# Substitutions in a minibinder against barnase inhibitor

The target, barnase inhibitor: MTLYWRQEVFDRTVERLREQHFAVVEVDASGWTTVDAMHQDLAVALDFPDYYGHNLDALNDCLRDVVAGEYGVPADSVGFVLAFTHYDRFARGCPREAQIVLDILADHGRAAAVRRQRVLGLVQSDDPEITFEPVGATGVEWNPAEWLRSRRRP

The starting design, a helical minibinder of 94 residues: SLLETAKALFRKFLMMIYNGADAKDVMSVGNQLLSTVRAADDATKEMIHRALQRTMEELQDKYPDFDEKIEQWFEKNGIDMDDVFELFFMALLT

Here is the predicted structure of the unmutated complex.
Amino acid sequence: MTLYWRQEVFDRTVERLREQHFAVVEVDASGWTTVDAMHQDLAVALDFPDYYGHNLDALNDCLRDVVAGEYGVPADSVGFVLAFTHYDRFARGCPREAQIVLDILADHGRAAAVRRQRVLGLVQSDDPEITFEPVGATGVEWNPAEWLRSRRRP
Amino acid sequence: SLLETAKALFRKFLMMIYNGADAKDVMSVGNQLLSTVRAADDATKEMIHRALQRTMEELQDKYPDFDEKIEQWFEKNGIDMDDVFELFFMALLT
Repeated sequence: MTLYWRQEVFDRTVERLREQHFAVVEVDASGWTTVDAMHQDLAVALDFPDYYGHNLDALNDCLRDVVAGEYGVPADSVGFVLAFTHYDRFARGCPREAQIVLDILADHGRAAAVRRQRVLGLVQSDDPEITFEPVGATGVEWNPAEWLRSRRRP
Repeated sequence: SLLETAKALFRKFLMMIYNGADAKDVMSVGNQLLSTVRAADDATKEMIHRALQRTMEELQDKYPDFDEKIEQWFEKNGIDMDDVFELFFMALLT
């Protein structure tokens, strides 16, 4: 799980992952003023089934199916990347849910790694000071290109 | 260990830049770091990522002008800092 502030750094990572044949799904979180808006956007972006219940247990189940290749991404991709832009508004308005979405994605990433699969999360934020609790044993850490504090300023 | 080697190389890399070392010498250390990271398994790469970030934070806390000196060195040498750090990230990720 990797944090970005500058859009250009985020876009560079996405480009390099696509060049390596990852299925990168970018989702703009700027409109996520409610938890339901998040569920709706993810359901569309990942082709969730019509019975999707707009709750975190349903999200966990549907992401498991996406990672398993049931829907949402090309079956022949090397790995899966879920990449959020402008996540900071969602994290401020819905902090519990914003954390749990990252927890769920990281858990699927750990399960996929046991199977020698790649499942990655990228989080771009317009807030250069955004932080999250660790996702299991793993921190939510800035991309190395964002490590200089002077370059993470409005 | 690969973890301790990567930590030592990254600290050396950053301190050489901070002290204005020649670009050829800095990039030699950077290439050694890349080789060390690429040799690590996924579990070790995750530990390396955290350790390198901690090393950065320690030096930033110790030297008030750290970020400025690093940025100036890359600019002076015509080297894109984002490209270099992205290479480290891609090695850690893949």

Every structure and binding outcome described here was predicted by computation, and none was measured in an assay.

On one side of the site, the target offered a long loop that ran through E141 to the nonpolar P144, W147 and L148, followed by R149, S150 and R151. On the other lay a helix bearing R12, T13, R16 and L17, together with the strand residues T2, Y4, R118 and L120. In the starting design, the binder's helices 3 and 4 met mainly the loop side, while helix 5 spanned both.

## Step 1: D42->V

Grafting D42->V onto the starting design left its predicted grip on the target essentially unchanged. In binder helix 3, D42 had formed a salt bridge with the target's R118, and valine rested against the same arginine. Nonpolar contact may have compensated for the lost charge pair, or the pair may have contributed little. The starting design remained the running best.

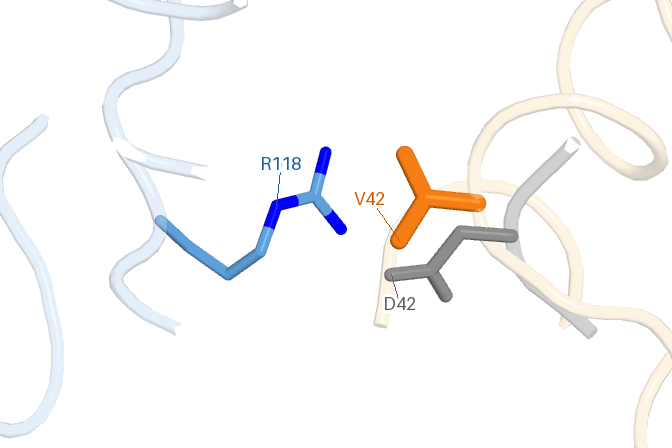
D42->V beside target R118, with the old side chain in gray, the new one in orange and the target in blue. The close-ups each come from a single predicted structure, whose polar contacts are dashed; the discussion ignores those that don't recur across predictions.

## Step 2: D67->I

The D67->I variant was predicted to perform on par with the running best. From helix 4, D67 had lain against target L148 and S150 and hydrogen-bonded to the backbone of R149 and S150. Isoleucine only grazed these residues. However, the binder's Q60 picked up a hydrogen bond to the R149 backbone, and both Q60 and F66 reached L148, which may have offset the loss. D67 was retained.

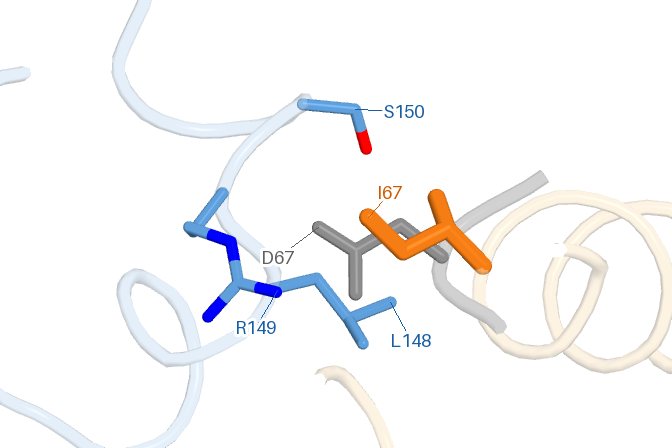
D67->I with target L148, R149 and S150.

## Step 3: S35->K

With S35->K, the modelled binder gripped the target about as well as before. Neither serine nor lysine at this helix 2 position made lasting contact with the target, so the added charge had no evident partner. The substitution was set aside.

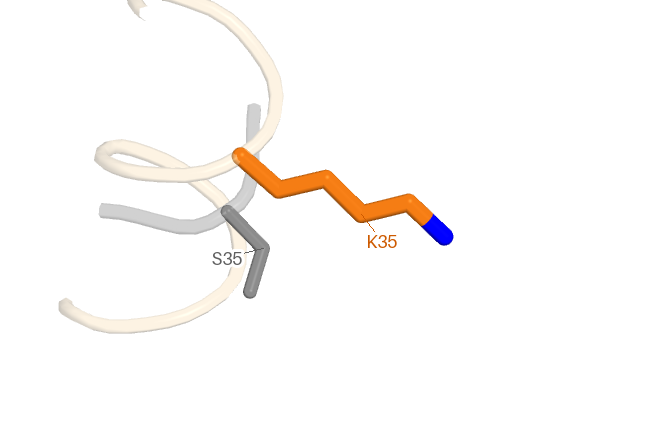
S35->K, with no target residue close enough to be drawn.

## Step 4: T44->D

The T44->D substitution was roughly neutral for predicted affinity. Although helix 3 supplied much of the interface, position 44 did not engage the target with either side chain. Neighbors along a helix point in different directions, so a binding helix also has residues that take no part. T44 stayed.

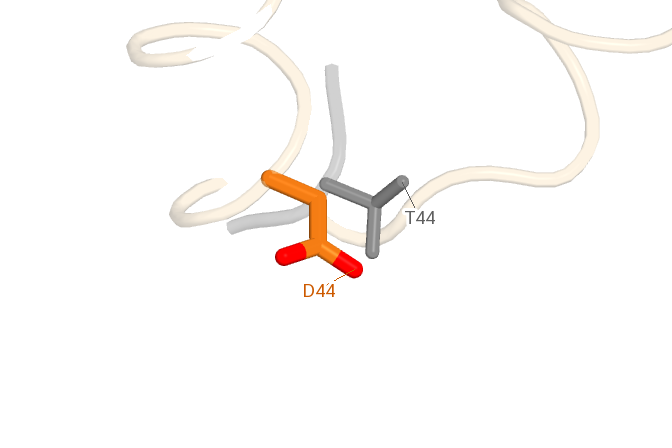
T44->D, with no target residue near enough to show.

## Step 5: D82->W + E86->Q

D82->W + E86->Q came out level with the running best in the predictions. In helix 5, D82 had formed salt bridges with target R6 and R151 while sitting near the like-charged E8. Tryptophan instead lay against V9, R12 and A145. The binder's E86 had touched target R12 and R16 and hydrogen-bonded to T13 and N143, whereas glutamine kept only the R16 contact.

New nonpolar contact may have balanced the lost polar bonds, but the effects of the two substitutions could not be separated. Neither was carried forward.

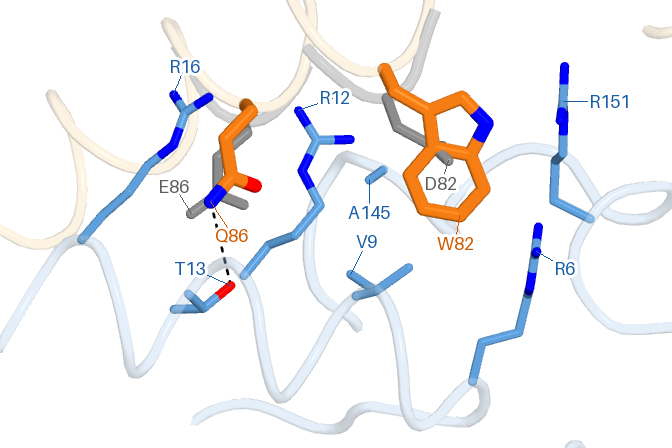
D82->W + E86->Q with target R6, V9, R12, T13, R16, A145 and R151.

## Step 6: F88->L + L93->I

Grafting F88->L + L93->I onto the running best improved its predicted grip. In helix 5, F88 had made no persistent contact with the target, but leucine settled against P144 and W147. Its smaller, more flexible side chain may have fitted those rings better. At position 93, contact with target L120 gave way to a hydrogen bond from the binder's backbone to R118.

Nearby, the binder's E86 and F89 gained contact with target T13, and M90 with L17, suggesting that the helix sat more snugly. The credit belonged to the pair, and both substitutions entered the running best.

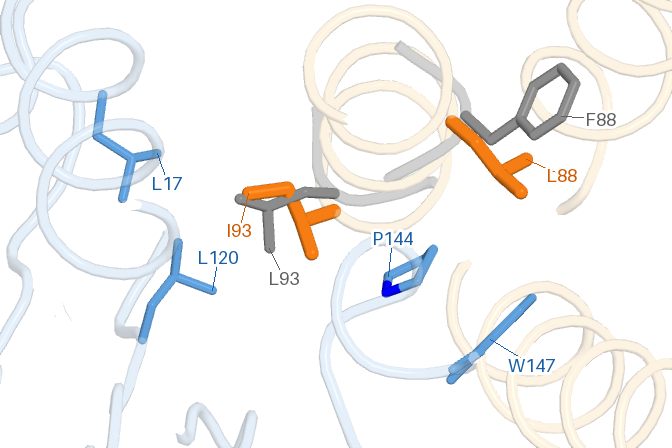
F88->L + L93->I with target L17, L120, P144 and W147.

## Step 7: D80->A

The D80->A variant was predicted to perform worse than the running best. D80, in the loop before helix 5, had formed a salt bridge with target R12, while alanine had no stable partner. The binder also lost the bridge from D83 to target R16 and the hydrogen bond from E86 to N143. The aspartate may therefore have helped organize a wider polar network in this design, and it was kept.

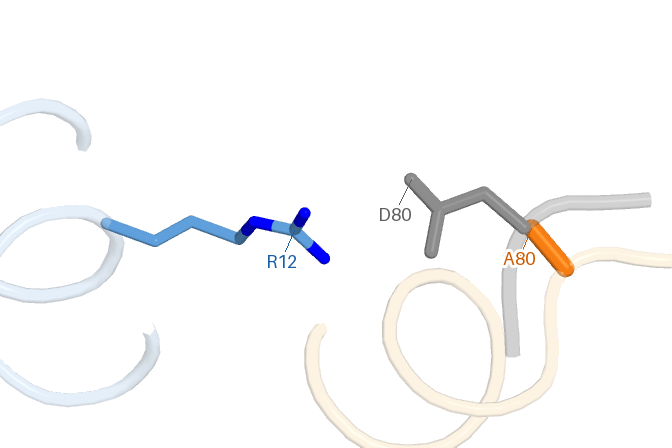
D80->A beside target R12.

## Step 8: R50->S

With R50->S, the binder was predicted to grip the target far better. In the running best, R50 of helix 3 had leaned on target E141 and formed a salt bridge with it. Serine hydrogen-bonded to that glutamate, and the binder's Q53 gained a hydrogen bond to it as well.

A salt bridge is not automatically the best option, because a long, flexible arginine is costly to hold still and to strip of water. The small serine plausibly left room for a better arrangement around E141. S50 was carried forward.

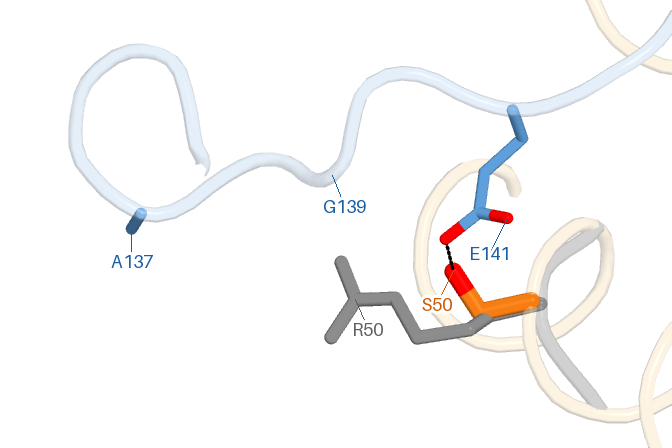
R50->S with target A137, G139 and E141.

## Step 9: D83->E

The D83->E substitution made little difference to computed affinity. Both acids at this helix 5 position formed salt bridges with target R12 and R16, although the binder's E86 no longer rested against R16. The flexible arginines presumably accommodated the extra methylene group. D83 remained.

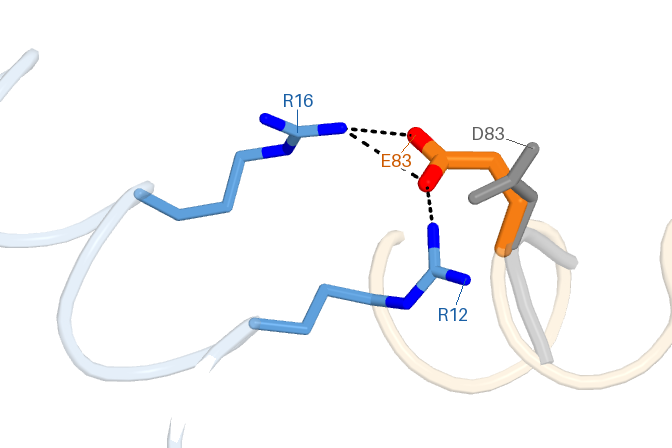
D83->E with target R12 and R16.

## Step 10: E86->Y

In the predictions, E86->Y finished level with the running best. The helix 5 glutamate had contacted target R12, T13 and R16 and hydrogen-bonded to T13 and N143. Tyrosine lay only against R16, while elsewhere the binder's I93 gained contact with target L120. An aromatic ring can pair favorably with arginine, which may have compensated, or the hydrogen bonds may have been worth little. E86 was kept.

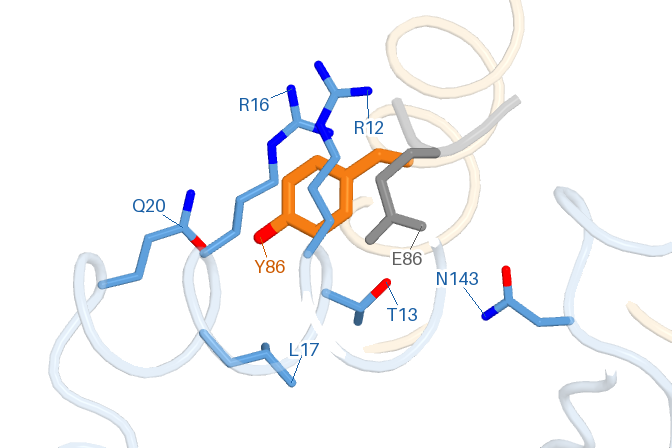
E86->Y with target R12, T13, R16, L17, Q20 and N143.

## Step 11: L88->V

Grafting L88->V onto the running best loosened its predicted grip. Leucine had reached from helix 5 to target P144 and W147, and valine, one carbon shorter, lost both contacts. No other contact changed, so insufficient reach was the likely cause, though valine is also less at home in a helix. This supported a role for L88, which stayed, without settling what I93 had contributed in step 6.

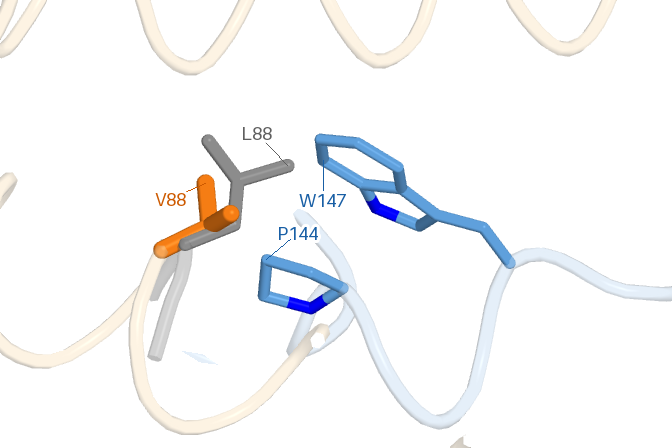
L88->V with target P144 and W147.

## Step 12: E46->D

The E46->D variant performed on par with the running best in the models. E46 in helix 3 had hydrogen-bonded to target T138, and the shorter aspartate simply touched it. The binder's S50 and I93 gained contact with target E141 and L120, respectively. The hydrogen bond seemed dispensable, but the substitution brought no advantage and was dropped.

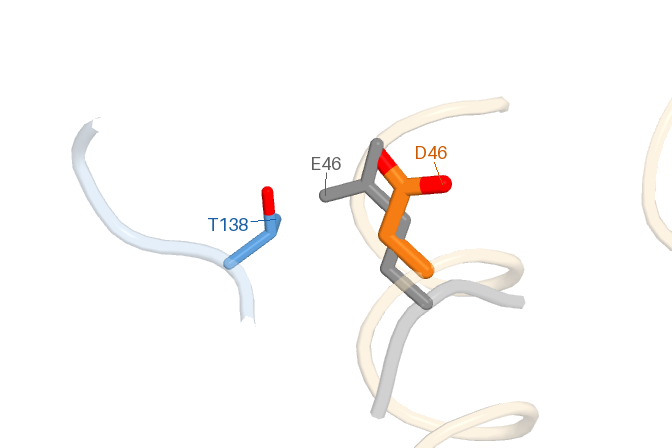
E46->D beside target T138.

## Step 13: E71->R

With E71->R, the binder's predicted grip stayed about the same. E71 in helix 4 had hydrogen-bonded to target S150 and rested against R151, and arginine kept neither interaction. That even a charge reversal was tolerated suggested that these contacts carried little weight. The running best kept E71.

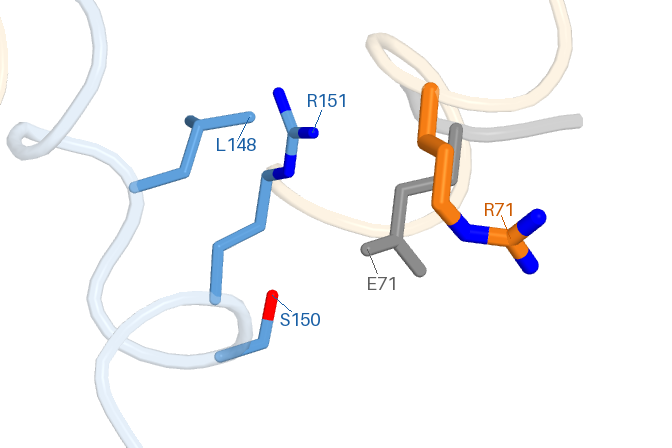
E71->R with target L148, S150 and R151.

## Step 14: F89->E

The F89->E substitution greatly enhanced predicted affinity. In helix 5, phenylalanine had lain against target T2, T13, N143 and P144, a largely polar group. Glutamate kept contact with T13 and P144, added Y4, and hydrogen-bonded to both Y4 and T13. A carboxylate can accept strong hydrogen bonds from hydroxyl groups, as a phenyl ring cannot, which probably made it the better match.

Elsewhere, the binder's Q60 and F66 gained contact with target L148, and Q60 bonded to the R149 backbone. The salt bridges from binder D80 to target R12 and from D83 to R16 were lost, so they were apparently not essential in this arrangement. E89 joined the running best.

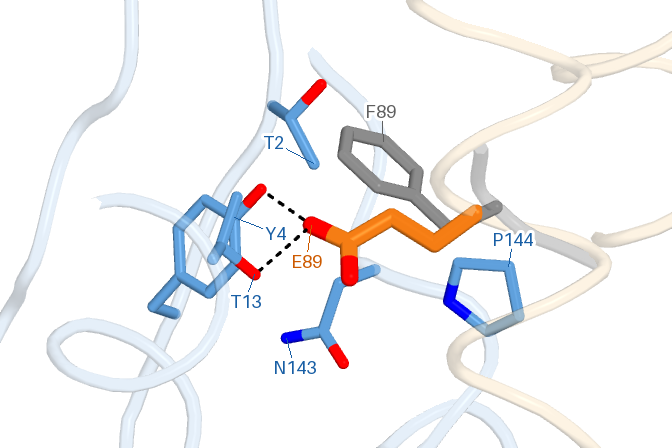
F89->E with target T2, Y4, T13, N143 and P144.

## Step 15: Q53->L

Q53->L was predicted to come out level with the running best. From helix 3, glutamine had hydrogen-bonded to target E141, W147 and the backbone of W142, while also lying against W147. Leucine gave up those bonds but fitted against E141 and W147. Hydrogen bonds at an interface replace bonds to water, so their net value may have been similar to that of the nonpolar contact. Q53 stayed.

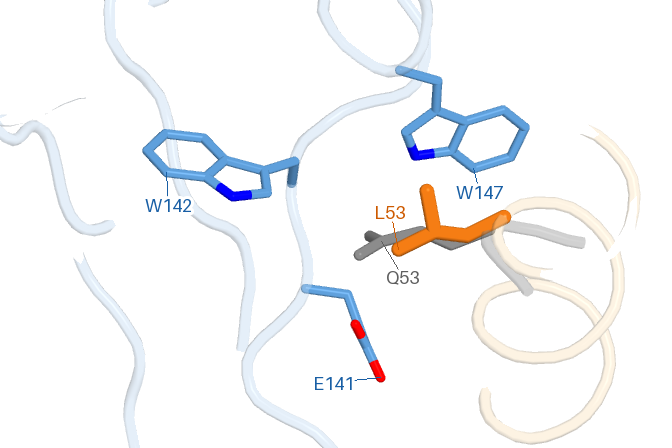
Q53->L with target E141, W142 and W147.

## Step 16: E86->D

Grafting E86->D onto the running best weakened its predicted grip. Like glutamate, aspartate in helix 5 formed salt bridges with target R12 and R16, so its own contacts did not explain the decline. Target R12 exchanged the binder's D83 for D82, however, and binder Q60 lost its hold on target L148 and the R149 backbone.

The shorter acid may have kept its bridges by pulling the interface out of position. Glutamine and tyrosine, tolerated earlier, had formed no such bridges, though both were tried before E89 was present. E86 was retained.

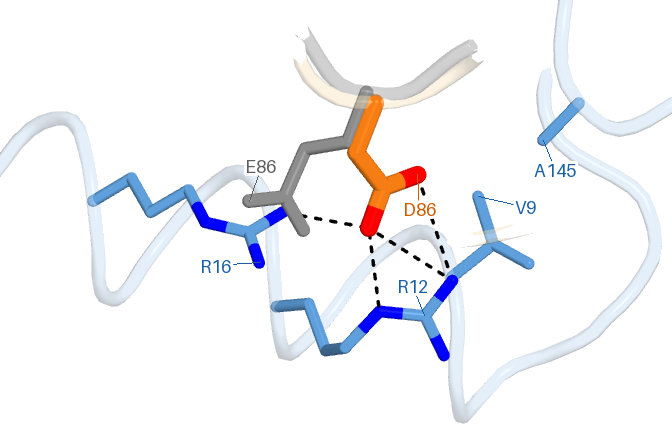
E86->D with target V9, R12, R16 and A145.

## The final design

The best design overall carried R50->S + F88->L + F89->E + L93->I. Its predicted binding ranked far above that of the start, and its interface was modelled with confidence.

Its sequence: SLLETAKALFRKFLMMIYNGADAKDVMSVGNQLLSTVRAADDATKEMIHSALQRTMEELQDKYPDFDEKIEQWFEKNGIDMDDVFELLEMALIT

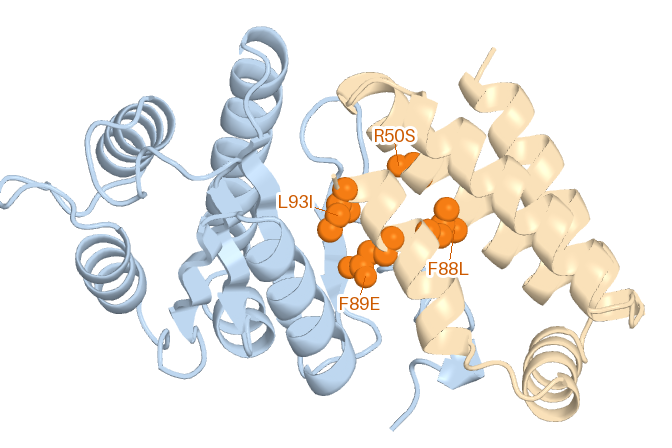
The whole final complex, with the target in pale blue, the binder in pale orange and the side chains that differ from the start as orange spheres.

## What this target wants from a binder

The predictions favored nonpolar cover for the target's P144, W147 and L148. The binder's F10, L52, M56, F66, I70, M81 and F85 supplied much of it, although none was varied. At position 88, leucine was preferred to the shorter valine, and it outperformed phenylalanine when introduced together with I93.

The largest predicted gains came from matching polar groups: a small serine at binder position 50 for target E141, and a glutamate at 89 for target Y4 and T13. The favored design also presented acids at 82, 83 and 86 to the target's R6, R12, R16 and R151, though some replacements there were tolerated. Binder positions 42, 46, 53, 67 and 71 accepted the alternatives tried, as did 35 and 44 outside the interface.

The choices to avoid, by these predictions, were arginine at 50, phenylalanine at 89, valine at 88, aspartate at 86 and, at least while D80 bridged to target R12, alanine at 80.